Client: What sort of surface does my nanobody have to cover on Group-specific protein from Bacillus cereus?

The target is: MNNRRLEFDYKTASCADLGHGLKRYYWMKEIQIVGNEYLDIQLAVQENQAVIGTGFSTHPLQNIYGVGTRPIYQFIMIISLYNAEAANVETKVLLNVWAMAIEWSER

The starting nanobody is: QVQLQESGGGLVEAGGSLRLSCLGSGLYSSLEVVGWFRQAPGKEREFVASIDLSGGNTNYADSVKGRFTISRDNAKNTVYLQMSSLKPEDTAVYYCAGGRFRRTPVWGQGTQVTVSS

Co-folded model of the target and the binder:
């Protein structure tokens, strides 16, 4: 069984410069999530940045749960989603995800 | 139920402007967010801009920032995409999509925008 992961990186994001070295990256995409399955959302910002916050919303919101977030590196976050529908039921979801990032200089 | 219909596409010279409309019918109040997407021949559909219908937050693809403006008129059940300083690479079919709390997303049929050099 394939372990599903969707990858998003800063090159395809909407990027808002919020000042003070703070940026918000935003993605919107229609995706499909199969019932009783997990989907990992990988968000990558620039390697000279650190993710300091992340979030998502889905449409529909019902039965789609965020079940965890974890960093891989300071510039990569994983959000794990779970579709609580019955197995073999596919849900089309309009996914919104964002990452808040700050400049991160090597010392 | 809600249905979306795009309009306002057409042929325009480079540097010109167009205003696209995404008109919602039916249960418009069920929409929480509207996004504009575009698809050029042989390419994947790409995000252009979005607006949160209650709070008004907007997001734009980097390739259109400063040139395109998304706005809403909830009294008219319409979301607009004002396109300015158009380039040949903006040529695509433009779609609006609506996110709903309890239903799968809804898509319009698309409107063609062609920018001649």
């Amino acid at each position: 069984m394939n372990n599903r992961r969707l990858e998003f990186d800063y090159k395809t994001a909407s990027c808002a410069d919020l000042g003070h070295g703070l940026k918000r990256y935003y993605w919107m995409k229609e995706i499909q999530i199969v019932g009783n399955e997990y989907l990992d959302i990988q968000l990558a910002v620039q390697e000279n940045q650190a993710v300091i916050g992340t979030g998502f919303s889905t449409h529909p919101l019902q039965n789609i749960y965020g079940v965890g977030t974890r960093p891989i590196y300071q510039f990569i976050m994983i959000i794990s989603l779970y579709n609580a529908e019955a197995a073999n039921v596919e849900t089309k979801v309009l996914l919104n995800v964002w990452a808040m990032a700050i400049e991160w200089s090597e010392r | 139920q809600v249905q979306l219909q795009e309009s306002g596409g057409g042929l325009v010279e480079a540097g010109g402007s167009l205003r696209l409309s995404c008109l919602g019918s039916g249960l418009y109040s069920s929409l929480e967010v509207v996004g504009w997407f575009r698809q050029a021949p042989g390419k994947e559909r790409e995000f252009v801009a979005s607006i949160d219908l209650s709070g008004g937050n907007t997001n734009y693809a980097d390739s259109v920032k400063g040139r395109f403006t998304i706005s809403r008129d909830n009294a008219k059940n319409t979301v607009y995409l004002q396109m300015s300083s158009l380039k040949p690479e903006d040529t695509a079919v433009y779609y609006c999509a609506g996110g709903r709390f309890r239903r799968t997303p809804v898509w319009g049929q698309g409107t063609q925008v062609t920018v001649s050099s």

Consultant: Mostly beta strands, with an adjoining loop and a mix of hydrophobic and polar side chains. The starting nanobody has no reliably modelled position there. Nothing is measured in a lab: the structures are predictions, and each effect is judged from the computed interface. Numbering is sequential along each chain, not by an antibody scheme.

Client: The first candidate takes arginine 102 to lysine and threonine 104 to serine, both in the binder's third recognition loop, CDR3. Is the complex more or less stable?

Consultant: More stable, by prediction. A defined pose emerges, with the binder's Ser104 resting against target Lys92 and hydrogen bonding to its backbone. The binder's Lys102 only grazes target Pro60 and Gln62. Serine keeps threonine's hydroxyl without the methyl, which may ease a close approach, but neither replacement is tested alone. Both carry forward as the running best.

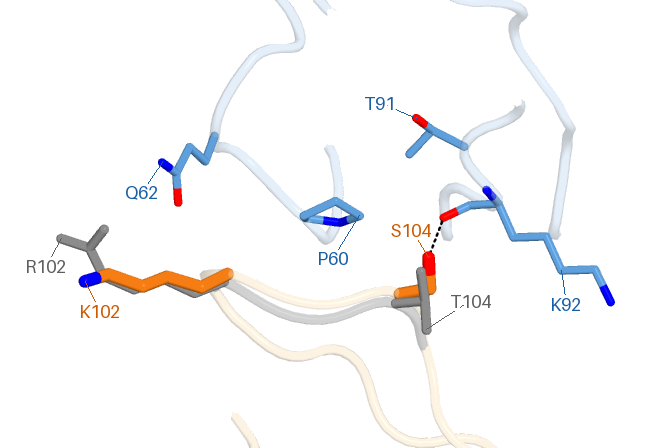
Arginine 102 to lysine and threonine 104 to serine, with old side chains gray, new ones orange, and target Pro60, Gln62, Thr91 and Lys92 blue. Only one of the repeated predictions is pictured each time, with dashes for its possible hydrogen bonds; some don't hold up in repeat predictions, and the text doesn't count them.

Client: Does valine 33 to lysine, in CDR1, hurt binding?

Consultant: Yes, predicted binding suffers badly. In the running best, Val33 nestles against target Met28 and His59; with lysine, the binder has no dependable placement. A long, charged side chain probably suits this compact hydrophobic contact poorly.

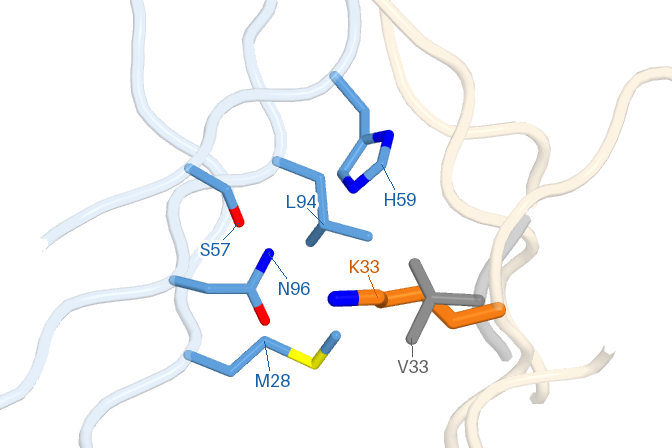
Valine 33 to lysine, overlaid on the earlier pose near target Met28, His59 and Leu94.

Client: What are glycine 99 to asparagine and arginine 103 to leucine, both in CDR3, likely to do to binding?

Consultant: Diminish it greatly, the prediction says. Gly99 brushes target His59 and Leu94, and Arg103 brushes target His59 and Pro60. After the replacements, the pose is uncertain. The loop may need glycine's small size or flexibility, though the leucine could also be responsible.

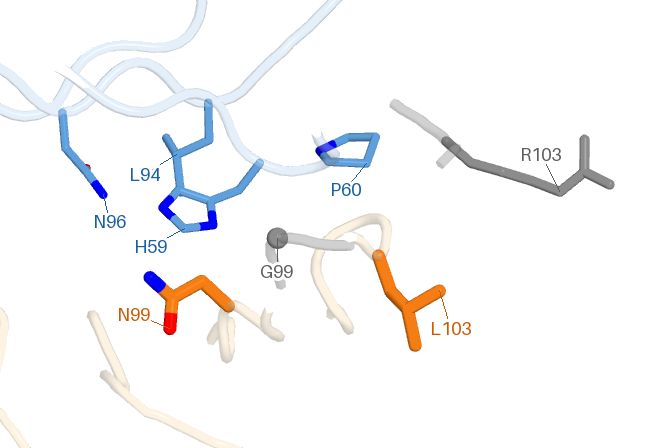
Glycine 99 to asparagine and arginine 103 to leucine, with target His59, Pro60 and Leu94.

Client: Does proline 105 to aspartate, in the same loop, weaken the interaction?

Consultant: Yes, the modelled interaction weakens sharply. Pro105 lies against target Glu30, Lys92, Val93 and Leu94, whereas the aspartate candidate finds no clear pose. It gives up a rigid, nonpolar ring and would bring negative charge near Glu30, and either could explain the loss.

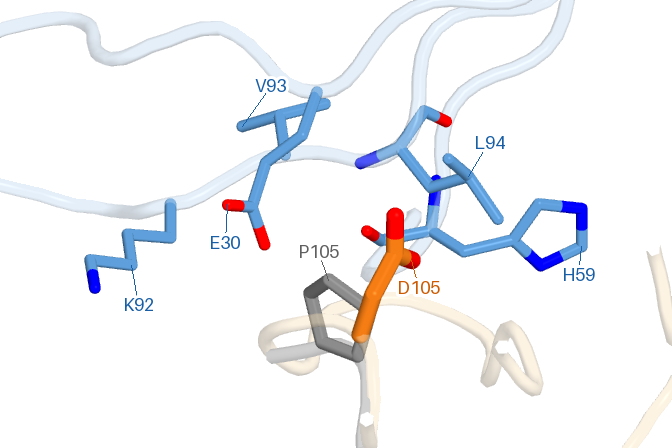
Proline 105 to aspartate, overlaid on the earlier pose near target Glu30, Lys92, Val93 and Leu94.

Client: Does valine 33 to serine help or hurt?

Consultant: It hurts predicted binding severely, and the docking becomes unreliable. Serine is small, so crowding cannot be the whole story at this position. It probably lacks the nonpolar surface that valine offers target Met28 and His59.

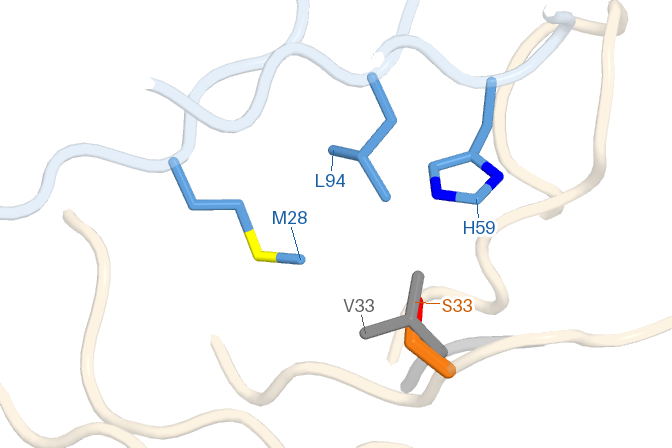
Valine 33 to serine, overlaid on the earlier pose near target Met28, His59 and Leu94.

Client: With glycine 35 to leucine, in CDR1, is the complex more or less stable?

Consultant: Far less stable, as computed. Gly35 just reaches target Met28, and leucine leaves no convincing pose. Leucine beside methionine sounds attractive, but I suspect there is no room for it.

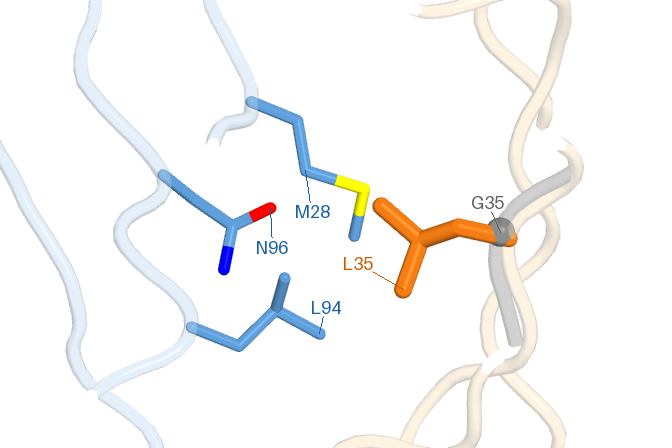
Glycine 35 to leucine, overlaid on the earlier pose near target Met28, Leu94 and Asn96.

Client: Do valine 33 to threonine and lysine 102 to glutamine together hurt binding?

Consultant: Yes, expected binding falls steeply. Val33's packing against target Met28 and His59, and Lys102's light touch on target Pro60 and Gln62, give way to an uncertain arrangement. Threonine has valine's shape with a hydroxyl in place of one methyl, so polarity may be the trouble, but I cannot separate that from the glutamine's effect.

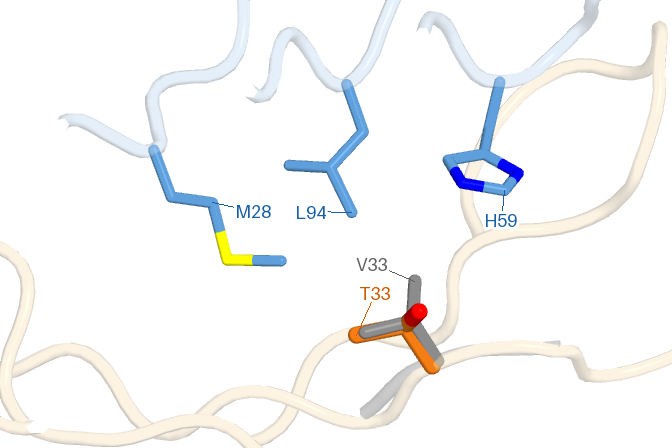
Valine 33 to threonine, overlaid on the earlier pose near target Met28, His59 and Leu94.

Client: What's arginine 103 to tyrosine likely to do?

Consultant: It is predicted to diminish binding. Arg103 only skims target His59 and Pro60, yet with tyrosine the binder's placement is in doubt. Such slight contacts don't explain the drop.

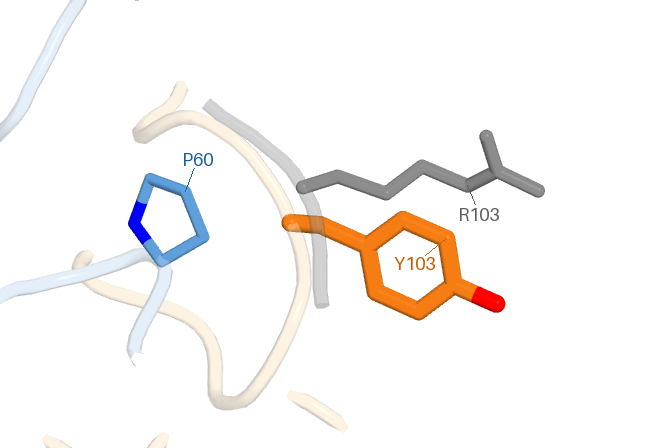
Arginine 103 to tyrosine, overlaid on the earlier pose near target Pro60.

Client: Does glycine 98 to aspartate, at the start of CDR3, weaken the interaction?

Consultant: Yes, the computed interaction is much weaker. Gly98 has marginal contact with target Leu94, and aspartate yields no trustworthy pose. Added bulk and charge at the loop's base may disturb its shape.

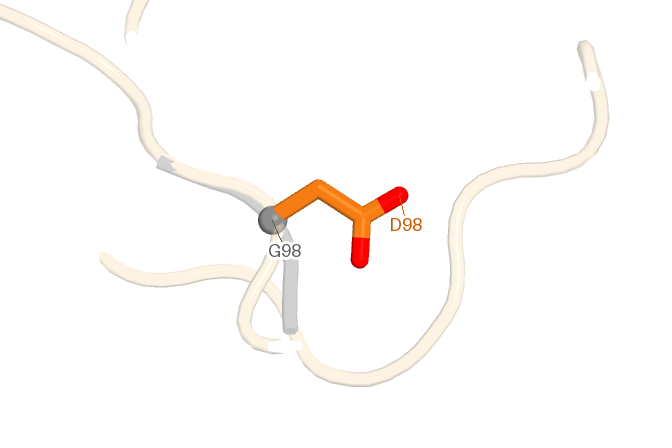
Glycine 98 to aspartate, overlaid on the earlier pose, with no target residue close enough to draw.

Client: Does serine 104 to tryptophan help or hurt?

Consultant: It hurts a great deal in the prediction, leaving the pose unresolved. Tryptophan lacks the hydroxyl that serine can offer the backbone of target Lys92, and its large ring probably cannot fit so near the strand.

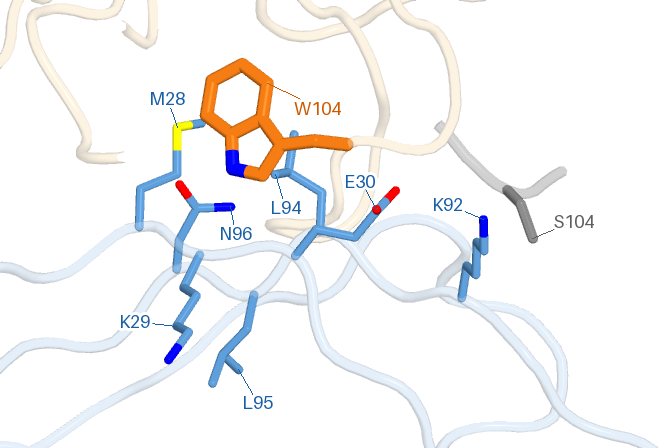
Serine 104 to tryptophan, overlaid on the earlier pose near target Met28, Glu30, Lys92 and Leu94.

Client: If phenylalanine 101 to lysine goes into CDR3, is the complex more or less stable?

Consultant: More stable, as modelled. Phe101 leans on target Leu61, and their backbones share a hydrogen bond. Lys101 keeps both contacts and adds a backbone bond to target Gln62. Main-chain pairing needs no aromatic ring, and lysine may suit a partly exposed spot better. This becomes the running best.

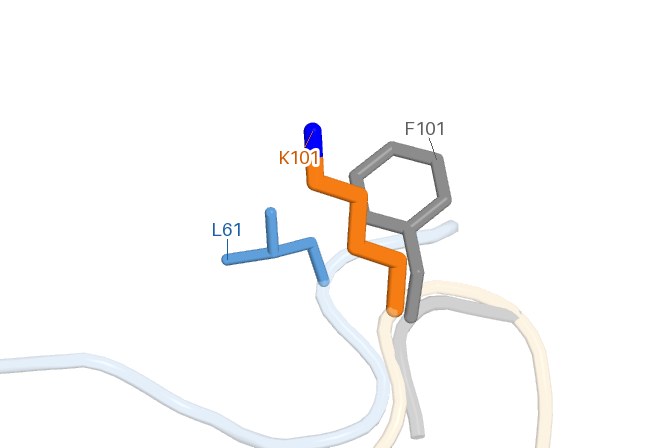
Phenylalanine 101 to lysine, with target Leu61.

Client: Do valine 33 to asparagine and proline 105 to valine hurt binding?

Consultant: Yes, predicted binding drops heavily. In the running best, Val33 meets target Met28, and Pro105 meets target Glu30, Lys92, Val93 and Leu94; this candidate has no settled pose. One replacement makes a hydrophobic contact polar and the other removes a backbone constraint, so either or both may be at fault.

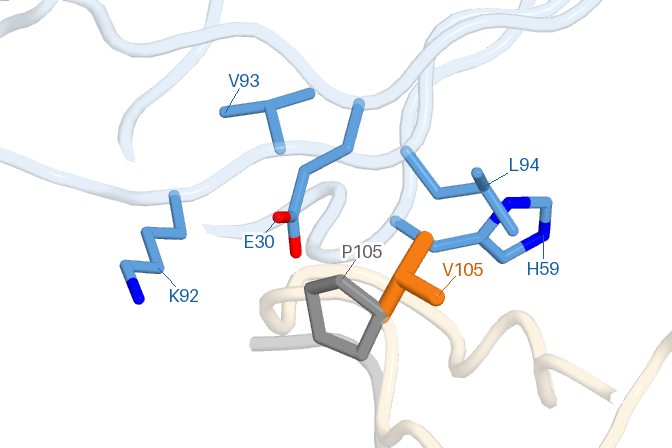
Proline 105 to valine, overlaid on the earlier pose near target Glu30, Lys92, Val93 and Leu94.

Client: What's serine 50 to methionine, in CDR2, likely to do to binding?

Consultant: Enhance it, according to the prediction. Ser50 hydrogen bonds to target Tyr26 and touches target Met28. Met50 gives up that bond and packs against both, so nonpolar coverage seems worth more here. Elsewhere, binder Arg45 gains a salt bridge to target Glu30, while binder Lys101 loses its backbone bond to target Gln62. Met50 joins the running best.

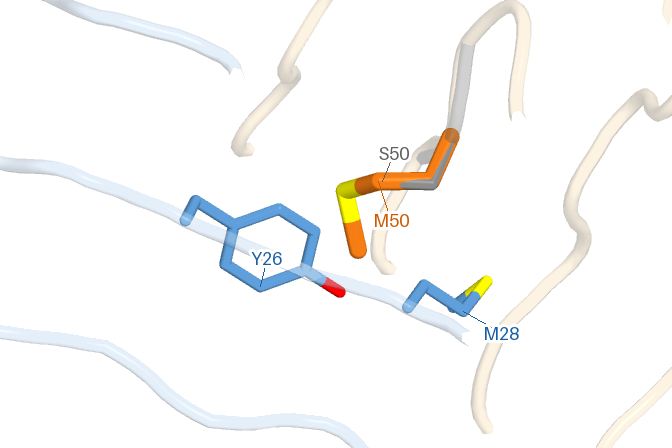
Serine 50 to methionine, with target Tyr26 and Met28.

Client: On this running best, does arginine 103 to tyrosine weaken the interaction?

Consultant: No, the modelled interaction tightens, and Tyr103 is kept. Like arginine, it only grazes target His59 and Pro60, so the contacts offer no explanation. The same replacement is unfavorable before the binder has Lys101 and Met50, which shows how an effect can depend on the surrounding sequence.

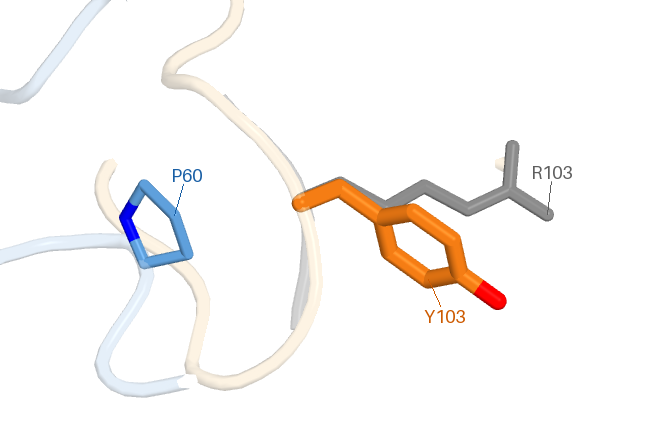
Arginine 103 to tyrosine, with target Pro60.

Client: Do lysine 101 to threonine and tyrosine 103 to valine help or hurt?

Consultant: They hurt predicted binding. Yet Thr101 keeps the backbone bond to target Leu61, adds packing against it and regains the bond to target Gln62. Val103 still skims target His59 and Pro60, and binder Pro105 gains contact with target Lys92. These contacts don't account for the decline, and neither replacement can be singled out.

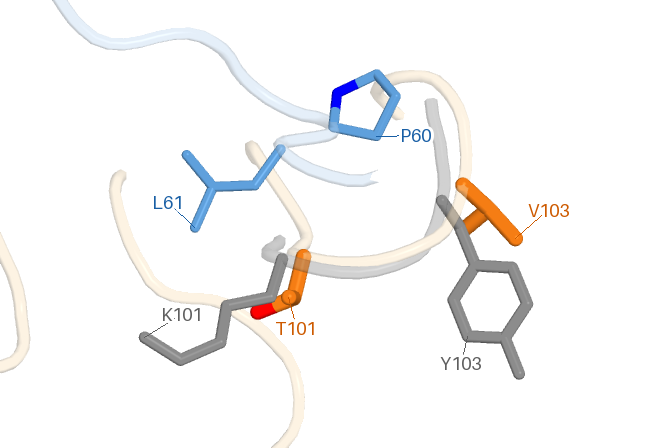
Lysine 101 to threonine and tyrosine 103 to valine, with target Pro60 and Leu61.

Client: With tyrosine 103 to phenylalanine, is the complex more or less stable?

Consultant: About equally stable, by computation. Both rings lightly touch target His59 and Pro60, suggesting that the hydroxyl contributes little. The running best keeps tyrosine.

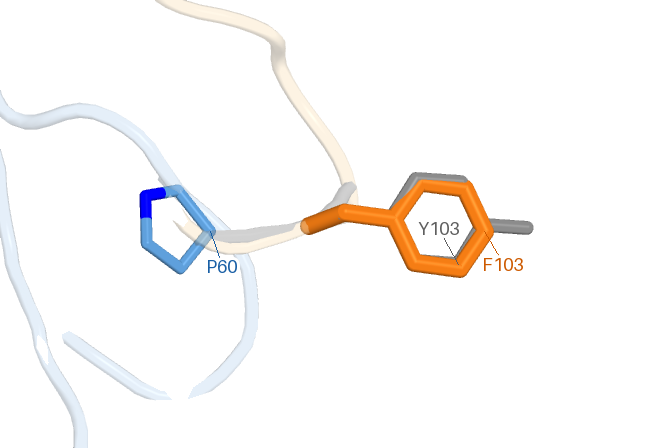
Tyrosine 103 to phenylalanine, with target Pro60.

Client: Which design comes out best overall?

Consultant: The one combining serine 50 to methionine, phenylalanine 101 to lysine, arginine 102 to lysine, arginine 103 to tyrosine and threonine 104 to serine. Its interface is confidently modelled, and its predicted binding is far better than the starting nanobody's.

Its sequence is: QVQLQESGGGLVEAGGSLRLSCLGSGLYSSLEVVGWFRQAPGKEREFVAMIDLSGGNTNYADSVKGRFTISRDNAKNTVYLQMSSLKPEDTAVYYCAGGRKKYSPVWGQGTQVTVSS

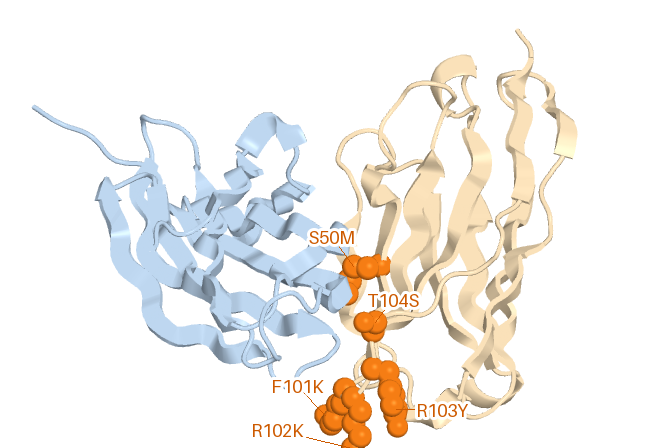
The whole final complex, with the target pale blue, the binder pale orange and side chains that differ from the start as orange spheres.

Client: So what does this target want from a binder?

Consultant: The predictions favor hydrophobic cover over target Tyr26, Met28 and Leu94. The binder supplies it through compact Val33, flexible Met50 and rigid Pro105, along with framework Phe37 and Phe47. They also favor hydrogen bonds to the target's backbone, from a small serine at binder position 104 to Lys92, and from the main chain at 101 to Leu61. Lysine does better than phenylalanine at 101, and with it and Met50 present, either tyrosine or phenylalanine suits 103.

Around that core, binder Glu32 bonds to target His59, binder Trp107 to target Glu30, binder Tyr60 to target Ser14, and binder Asp62 and Lys65 to the backbone of target Cys15. No candidate tests these or the two framework phenylalanines.

The predictions argue against polar or charged residues at binder position 33, bulk at 35 or 104, and aspartate at 98 or 105. Gly99 is also safer left alone, though that evidence comes from a paired replacement.